# Side-chain swaps in a nanobody against an Alteromonadales orphan protein

The surface this nanobody covered on its target, an orphan protein from Alteromonadales, combined a stretch near the N-terminus, a pair of strands with their connecting loop, and the C-terminal end. It offered hydrophobic side chains, exposed backbone and an acidic glutamate.

Target sequence: MANFADLNLHDATLINIEFDWVNALTLVSFKLHLENIVIKFSDCTNVCIPNESLWGQSASVNTISQDGNTFKIEMQSGDVISVNSSSFCVE

Starting nanobody: EVQLLESGGGLVQPGGSLRLSCAASGRTDSIFSMGWFRQAPGKGREFVATIRIRSNATYYGDSVKGRFTISRDNSKNTAYLQMNSLRAEDTAVYYCAATSSLNPILKSPSEVDYWGQGTQVTVSS

This is the structural model for those sequences.
């Protein structure tokens, strides 16, 4: 996997965010092209899930990016979900 | 660092069949689609077929729909193109293609991250 942003999740539908406390895992589920896509973030130390919808309600992803150990999922609602993690993989 | 190795091309009469294979090696866990494009002399690369690795969903170019079938063997990281009812206009170099992106669905040469070297298919009467 080259890097997180290169996955290209634009217009994917965000379905679910799950945090496994015992294993420090965050799992974020999407639907894209009739496929269920789960991204697993390991050694997760923080998840921030704003839901202010300043651009209007939307379950669609606008863009994804990474800044150091912070993985960002910007929703078409204007909300930026952030996950502090050591790594990601697509399940 | 994905390498694509094609096989199965050759000479066939109209109405005949061929099966192309494309074996992927290297960092194959990063590939989300495999597919086939073809290039006839003097033309650009034309979309033939693509398969989504995770779902096995398939997509076909209009000129081959109903005659060609793309499939894969997940245990061998290999995609296949079964070409039936071949016609003279199917004569081309066939290129295996792969992408490490989830979006868009691989249907254009500009979306390809990795190309094979190509295998010649010639349909002659």
């Amino acid at each position: 996997m080259a890097n997180f942003a290169d996955l290209n999740l634009h217009d994917a539908t965000l379905i679910n965010i799950e945090f496994d406390w015992v294993n420090a895992l965050t799992l974020v589920s999407f639907k894209l092209h009739l496929e269920n896509i789960v991204i697993k973030f390991s050694d997760c130390t923080n998840v921030c899930i704003p839901n202010e919808s300043l651009w209007g309600q939307s379950a669609s992803v606008n863009t994804i990016s990474q800044d150091g150990n912070t993985f960002k999922i910007e929703m078409q609602s204007g909300d930026v979900i952030s996950v502090n993690s050591s790594s990601f993989c697509v399940e | 660092e994905v390498q694509l190795l094609e096989s199965g091309g050759g000479l066939v009469q109209p109405g005949g069949s061929l099966r192309l294979s494309c074996a992927a090696s290297g960092r194959t866990d990063s590939i989300f689609s495999m597919g086939w494009f073809r290039q006839a002399p003097g033309k650009g690369r034309e979309f033939v077929a693509t398969i989504r690795i995770r779902s096995n969903a398939t997509y076909y170019g209009d000129s081959v729909k109903g005659r060609f079938t793309i499939s894969r063997d997940n245990s061998k990281n290999t995609a296949y193109l079964q070409m039936n009812s071949l016609r003279a206009e199917d004569t081309a170099v066939y290129y295996c293609a792969a992408t490490s992106s989830l979006n868009p669905i691989l249907k254009s040469p500009s979306e390809v991250d990795y190309w094979g070297q190509g295998t010649q298919v010639t349909v002659s009467s």

All structures and outcomes here were computed, and none was checked by experiment. Numbering runs sequentially along each chain rather than following an antibody scheme. Every swap was made in the binder, on the best design so far.

## N103R

It seemed that N103R left predicted affinity lower. In CDR3, N103 had hydrogen-bonded with target N8, H33 and the H10 backbone while resting against L32. The arginine candidate had no reliable pose, possibly because such a long side chain could not fit that polar site.

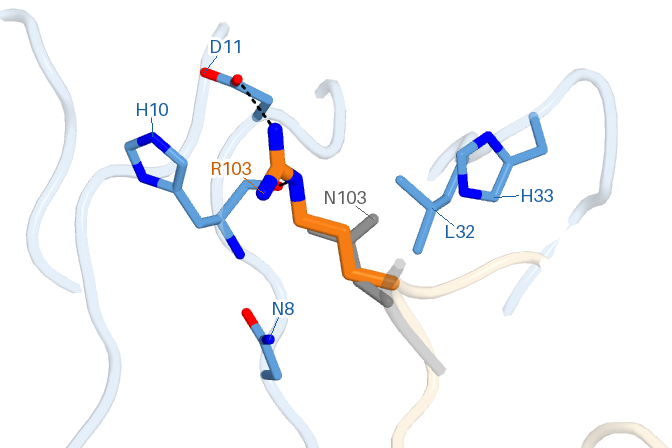
N103R near target N8, H10, L32 and H33, with the old side chain gray, the new one orange and target residues blue. Only one of the repeated predictions is pictured each time, with dashes for its possible hydrogen bonds; the text goes by what most predictions agree on, which may be fewer bonds.

## L102F

L102F appeared to impair predicted binding severely. The CDR3 leucine had nestled against target L7 and I37, with a backbone hydrogen bond to L7. Phenylalanine kept the hydrophobic character, yet no convincing complex emerged, suggesting that shape mattered too.

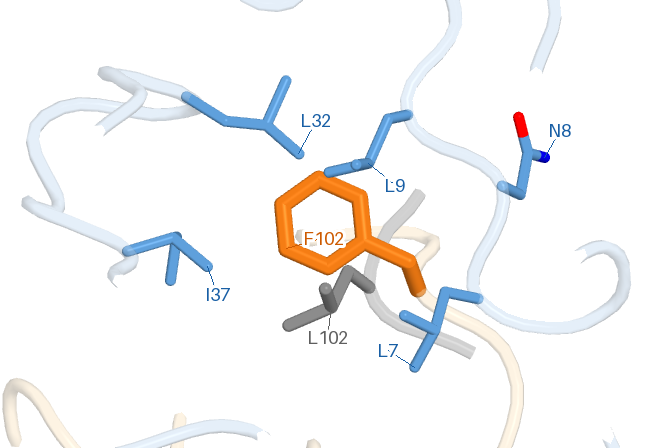
L102F overlaid on the earlier pose, near target L7, L32 and I37.

## R52H

Carrying R52H, the binder was expected to attach far less firmly. R52 in CDR2 had formed a salt bridge with target E35. Histidine, shorter and mostly neutral, probably could not replace that pairing, and the pose became uncertain.

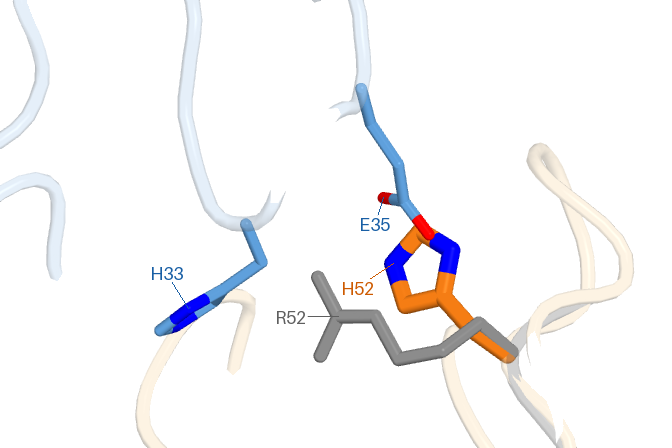
R52H overlaid on the earlier pose, beside target H33 and E35.

## R54V

Compared with the best design so far, R54V produced much looser modelled binding. This CDR2 arginine had lain against target V90 and E91 and hydrogen-bonded to the E91 backbone. Valine lacked both the reach and the donor group, a plausible reason why no dependable pose was found.

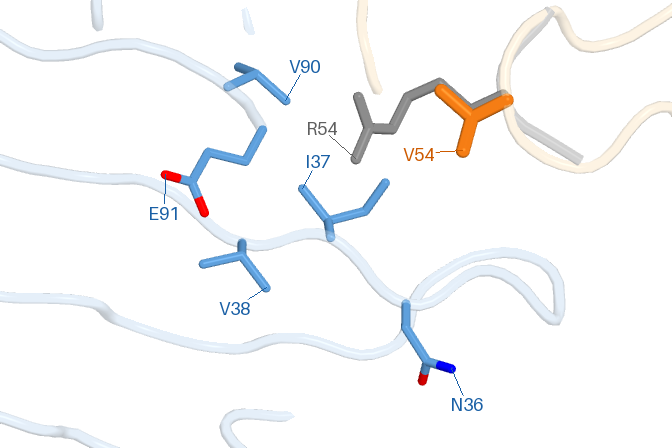
R54V overlaid on the earlier pose, near target I37, V90 and E91.

## Y59G/S101G/P104G

With Y59G/S101G/P104G, predicted binding went sharply down. Y59 in CDR2 had made no lasting target contact, while in CDR3 S101 had only grazed target D6, L7 and N8, and P104 had brushed N8 and H33. Such light contacts did not explain the loss of a clear pose. The glycines may have made the loops too flexible.

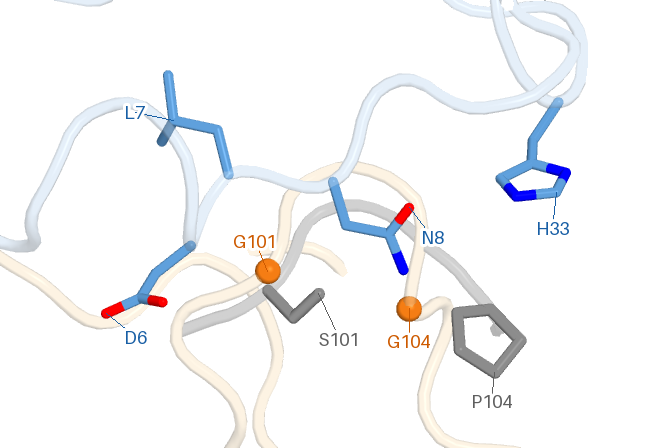
S101G and P104G near target D6, L7, N8 and H33.

## L102Y

When L102Y was introduced, the computed verdict was a large impairment. The leucine's fit against target L7 and I37 gave way to an uncertain pose. As with phenylalanine, a rigid ring seemed poorly suited to the space occupied by a branched aliphatic side chain.

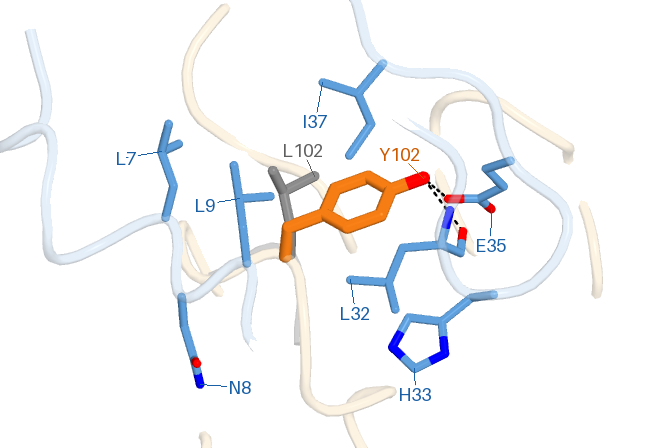
L102Y near target L7, L32 and I37.

## S30V/N103T/P104Y

It seemed that S30V/N103T/P104Y left predicted affinity much higher. In CDR1, S30 had scarcely reached target M1, whereas V30 sat against A2, L7 and F88, a good setting for a small hydrophobic group. T103 preserved asparagine's hydrogen-bond partners, target N8, H10 and H33, and its contact with L32. Y104, like the proline, remained peripheral, just brushing N8.

The surrounding interface shifted too. Binder R27 gained contact with target A2 and a hydrogen bond to the F88 backbone, and binder D29 bonded to the V90 backbone. Binder F32 and L102 left target L7, with L102 now pairing its backbone with N8. No single swap could be credited, and all three were carried forward in the new best design so far.

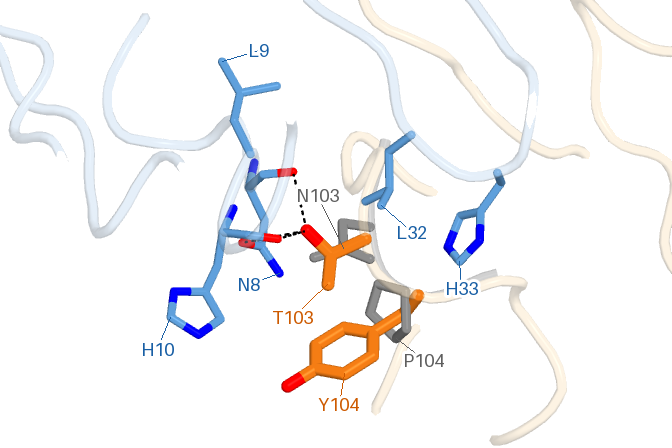
N103T and P104Y near target N8, H10, L32 and H33.

## D29I/S55K/S100Y

D29I/S55K/S100Y appeared to weaken predicted binding greatly. Binder D29 had hydrogen-bonded to the target V90 backbone, S55 to E35, and S100, through its own backbone, to N8. Lysine might have seemed a natural partner for E35, but the candidate had no trustworthy pose, and the effects of the swaps could not be separated here.

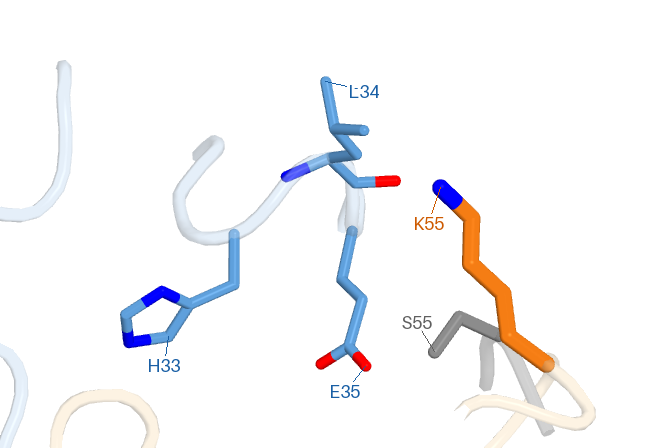
S55K overlaid on the earlier pose, beside target H33, L34 and E35.

## S55G

Carrying S55G, the binder was predicted to hold on far less firmly. The CDR2 serine had touched and hydrogen-bonded to target E35. Glycine removed the hydroxyl and may also have loosened the loop, and the model no longer settled on a pose.

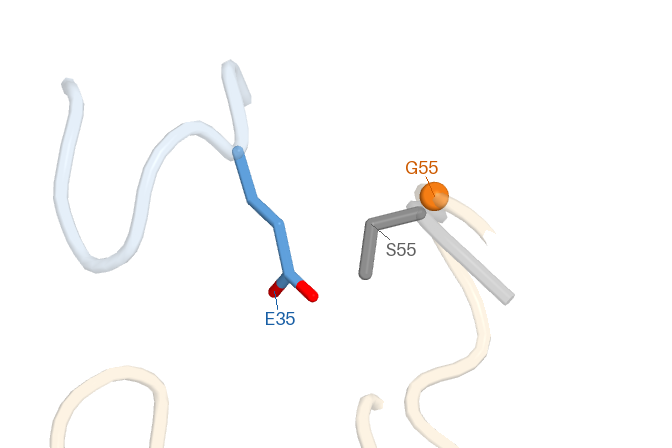
S55G overlaid on the earlier pose, beside target E35.

## D29S

Against the best design so far, D29S produced much looser computed binding. The CDR1 aspartate had rested on target V90 and hydrogen-bonded to its backbone. Serine gave no reliable pose, so a small polar group apparently could not stand in for the carboxylate.

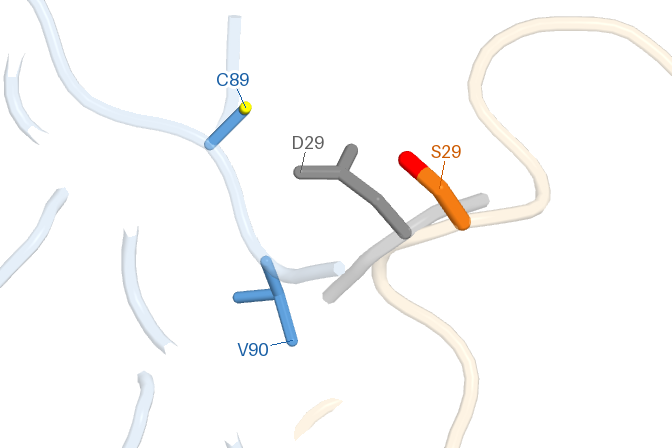
D29S beside target C89 and V90.

## D29I

With D29I alone, predicted binding fell steeply. Isoleucine could in principle have packed on target V90, but its side chain could not accept a backbone hydrogen bond, and the pose was unresolved. This swap was therefore enough for a large predicted loss even without S55K and S100Y.

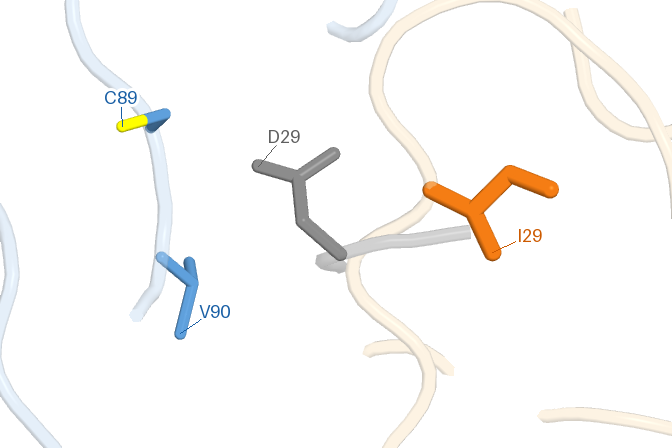
D29I overlaid on the earlier pose, beside target C89 and V90.

## D29E/V30T/T103E

When D29E/V30T/T103E was introduced, the modelled result was a major impairment. E29 lengthened the acid that had met target V90, T30 brought a hydroxyl to the hydrophobic contact with L7 and F88, and E103 placed a charge among the hydrogen bonds to N8, H10 and H33. Any of these could have cost the candidate its well-defined pose.

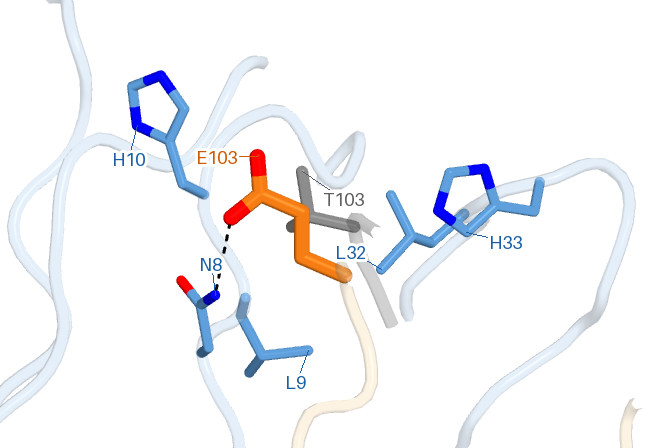
T103E near target N8, H10, L32 and H33.

## R27Q

It seemed that R27Q left predicted affinity much lower. In CDR1, arginine had lain against target A2 and hydrogen-bonded to the F88 backbone, while glutamine only skimmed M1 and A2. Binder D29 also lost its packing on V90, V30 its packing on F88, and S100 its backbone bond to N8, although L102 regained its bond to L7. The long arginine may have held its neighbours in place.

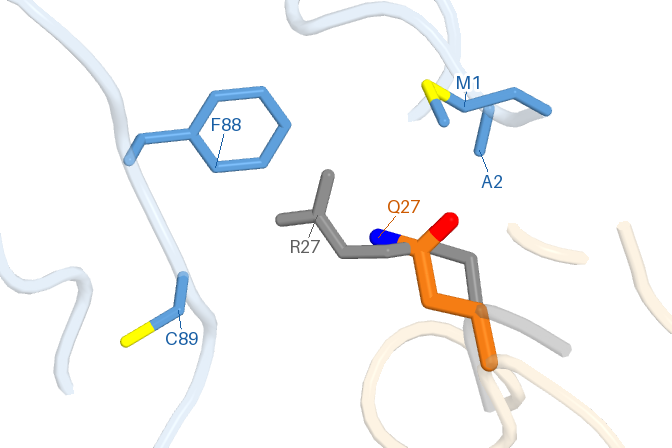
R27Q near target M1, A2 and F88.

## V30H

V30H appeared to damage predicted binding badly. Valine had tucked against target A2, L7 and F88. A larger, more polar imidazole was probably a poor match for that hydrophobic patch, and no credible pose remained.

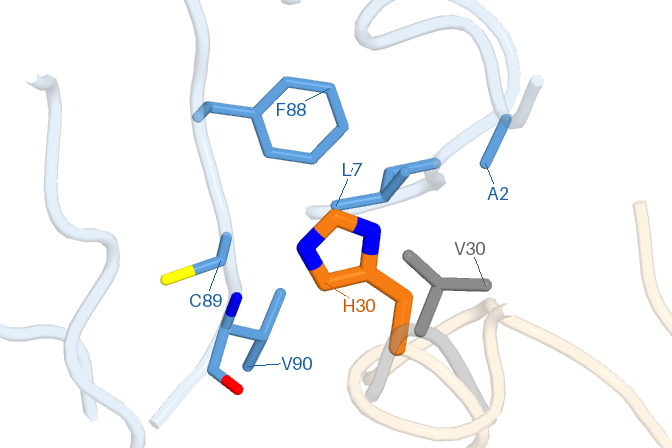
V30H overlaid on the earlier pose, near target A2, L7 and F88.

## D29F/L102Y/Y104D

Carrying D29F/L102Y/Y104D, the binder was expected to attach much more weakly. F29 removed the carboxylate at target V90, Y102 replaced a leucine now seated against L9, L32 and I37, and D104 altered a residue that hardly met N8. The uncertain pose agreed with earlier results at positions 29 and 102 but revealed little about 104.

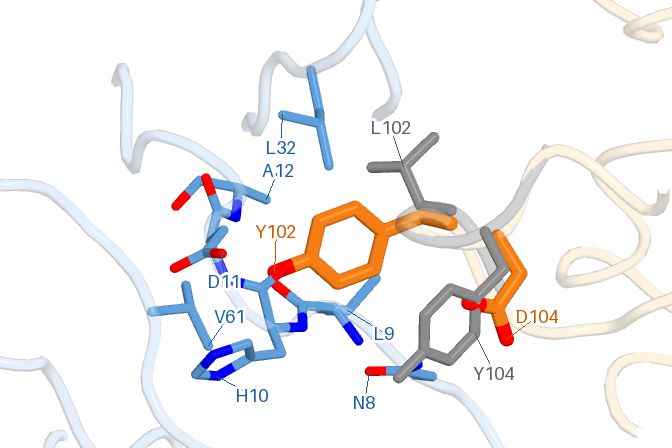
L102Y and Y104D overlaid on the earlier pose, near target N8, L9, H10 and L32.

## F32D/T103N/I105R

Relative to the best design so far, F32D/T103N/I105R produced far looser predicted binding. Binder F32 had covered target I37 and V90, T103 had bonded with N8, H10 and H33, and I105 had leaned on H33. No firm pose was obtained. Asparagine had fitted at 103 in the starting design, so the charges replacing hydrophobic side chains were the likelier causes, though neither was tested alone.

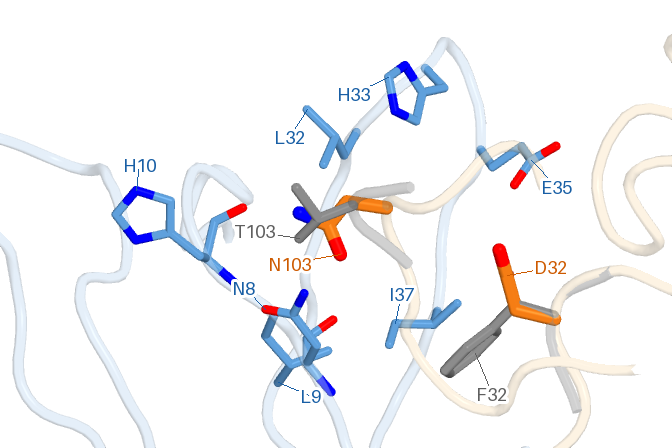
T103N and F32D overlaid on the earlier pose, near target N8, H10, H33 and I37.

## S101T

With S101T, computed binding dropped a long way. Serine had by now been hydrogen-bonding to target N8, whereas threonine merely touched it. Binder S100 and L102 both lost their backbone bonds to N8, and R54 lost contact with E35. Binder L102 and F32 returned to target L7, and T103 gained packing on N8. The extra methyl group seemed to have disturbed the alignment of CDR3.

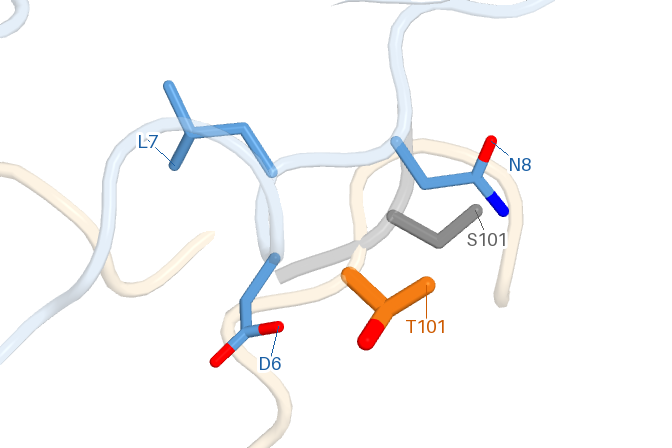
S101T beside target D6, L7 and N8.

## D29R

When D29R was introduced, the predicted verdict was a severe impairment. A long, positive hydrogen-bond donor replaced the short acceptor at the target V90 backbone, and the pose could not be determined. Together with serine and isoleucine, this suggested a specific need for aspartate's length and chemistry.

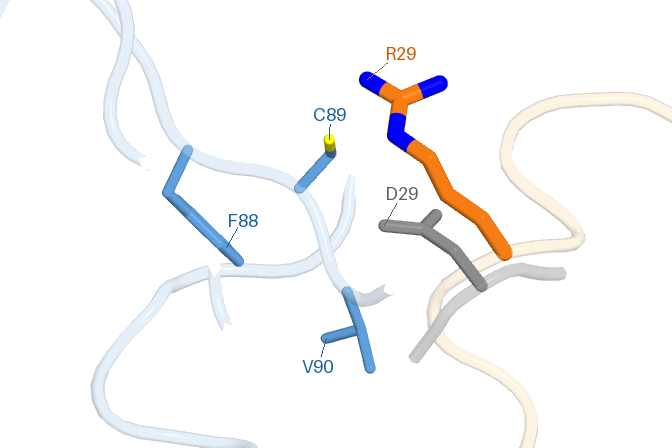
D29R near target F88, C89 and V90.

## S100L

It seemed that S100L left predicted affinity higher. In CDR3, serine had contributed a backbone hydrogen bond to target N8. Leucine kept that bond and added packing against D6 and L7, which plausibly outweighed the contact lost between binder R54 and target E35. The swap was retained.

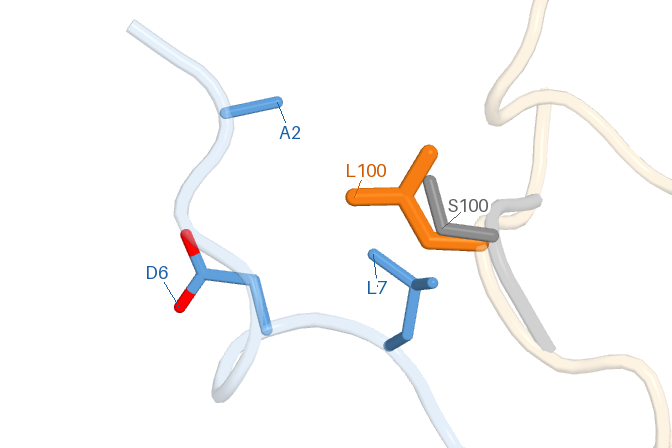
S100L near target A2, D6 and L7.

## What the target wanted from a binder

The best design overall carried S30V/S100L/N103T/P104Y. It had a confidently modelled interface and was predicted to bind far better than the starting nanobody.

Final sequence: EVQLLESGGGLVQPGGSLRLSCAASGRTDVIFSMGWFRQAPGKGREFVATIRIRSNATYYGDSVKGRFTISRDNSKNTAYLQMNSLRAEDTAVYYCAATLSLTYILKSPSEVDYWGQGTQVTVSS

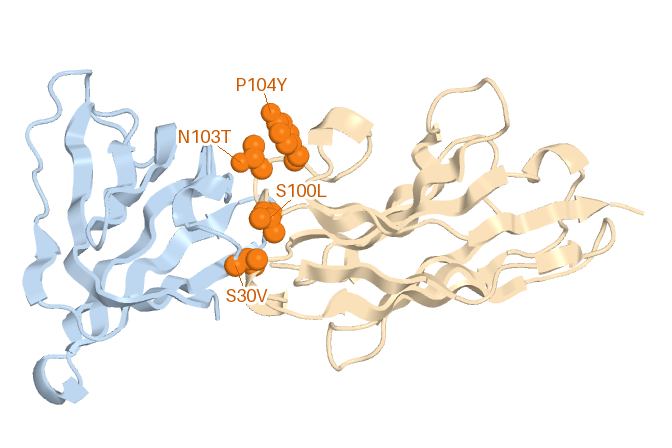
The final complex, with the target pale blue, the binder pale orange and side chains that differ from the start as orange spheres.

In CDR3, the predictions favored backbone pairing with target N8, supported by small polar side chains: serine at 101, and threonine at 103, which also reached H10 and H33. Around these they favored aliphatic packing, with binder L100 on target D6 and L7, L102 on L9, L32 and I37, and I105 on H33. Y104 stayed peripheral, and its own value was never established.

In CDR1, the predictions favored R27 and D29 for hydrogen bonds to the backbone of target F88 and V90. Hydrophobic V30 covered target L7 and F88, and binder F32 covered I37 and V90. In CDR2, they favored the R52 salt bridge and S55 hydroxyl at target E35, with R54 long enough to reach the E91 backbone.

The predictions argued against aromatic rings at 102, histidine at 30, arginine at 103, shortening the interface arginines, removing the hydroxyl at 55 or replacing D29. Even threonine was disfavored at 101. The one swap that improved predicted binding on its own added hydrophobic contact while leaving an existing backbone hydrogen bond intact.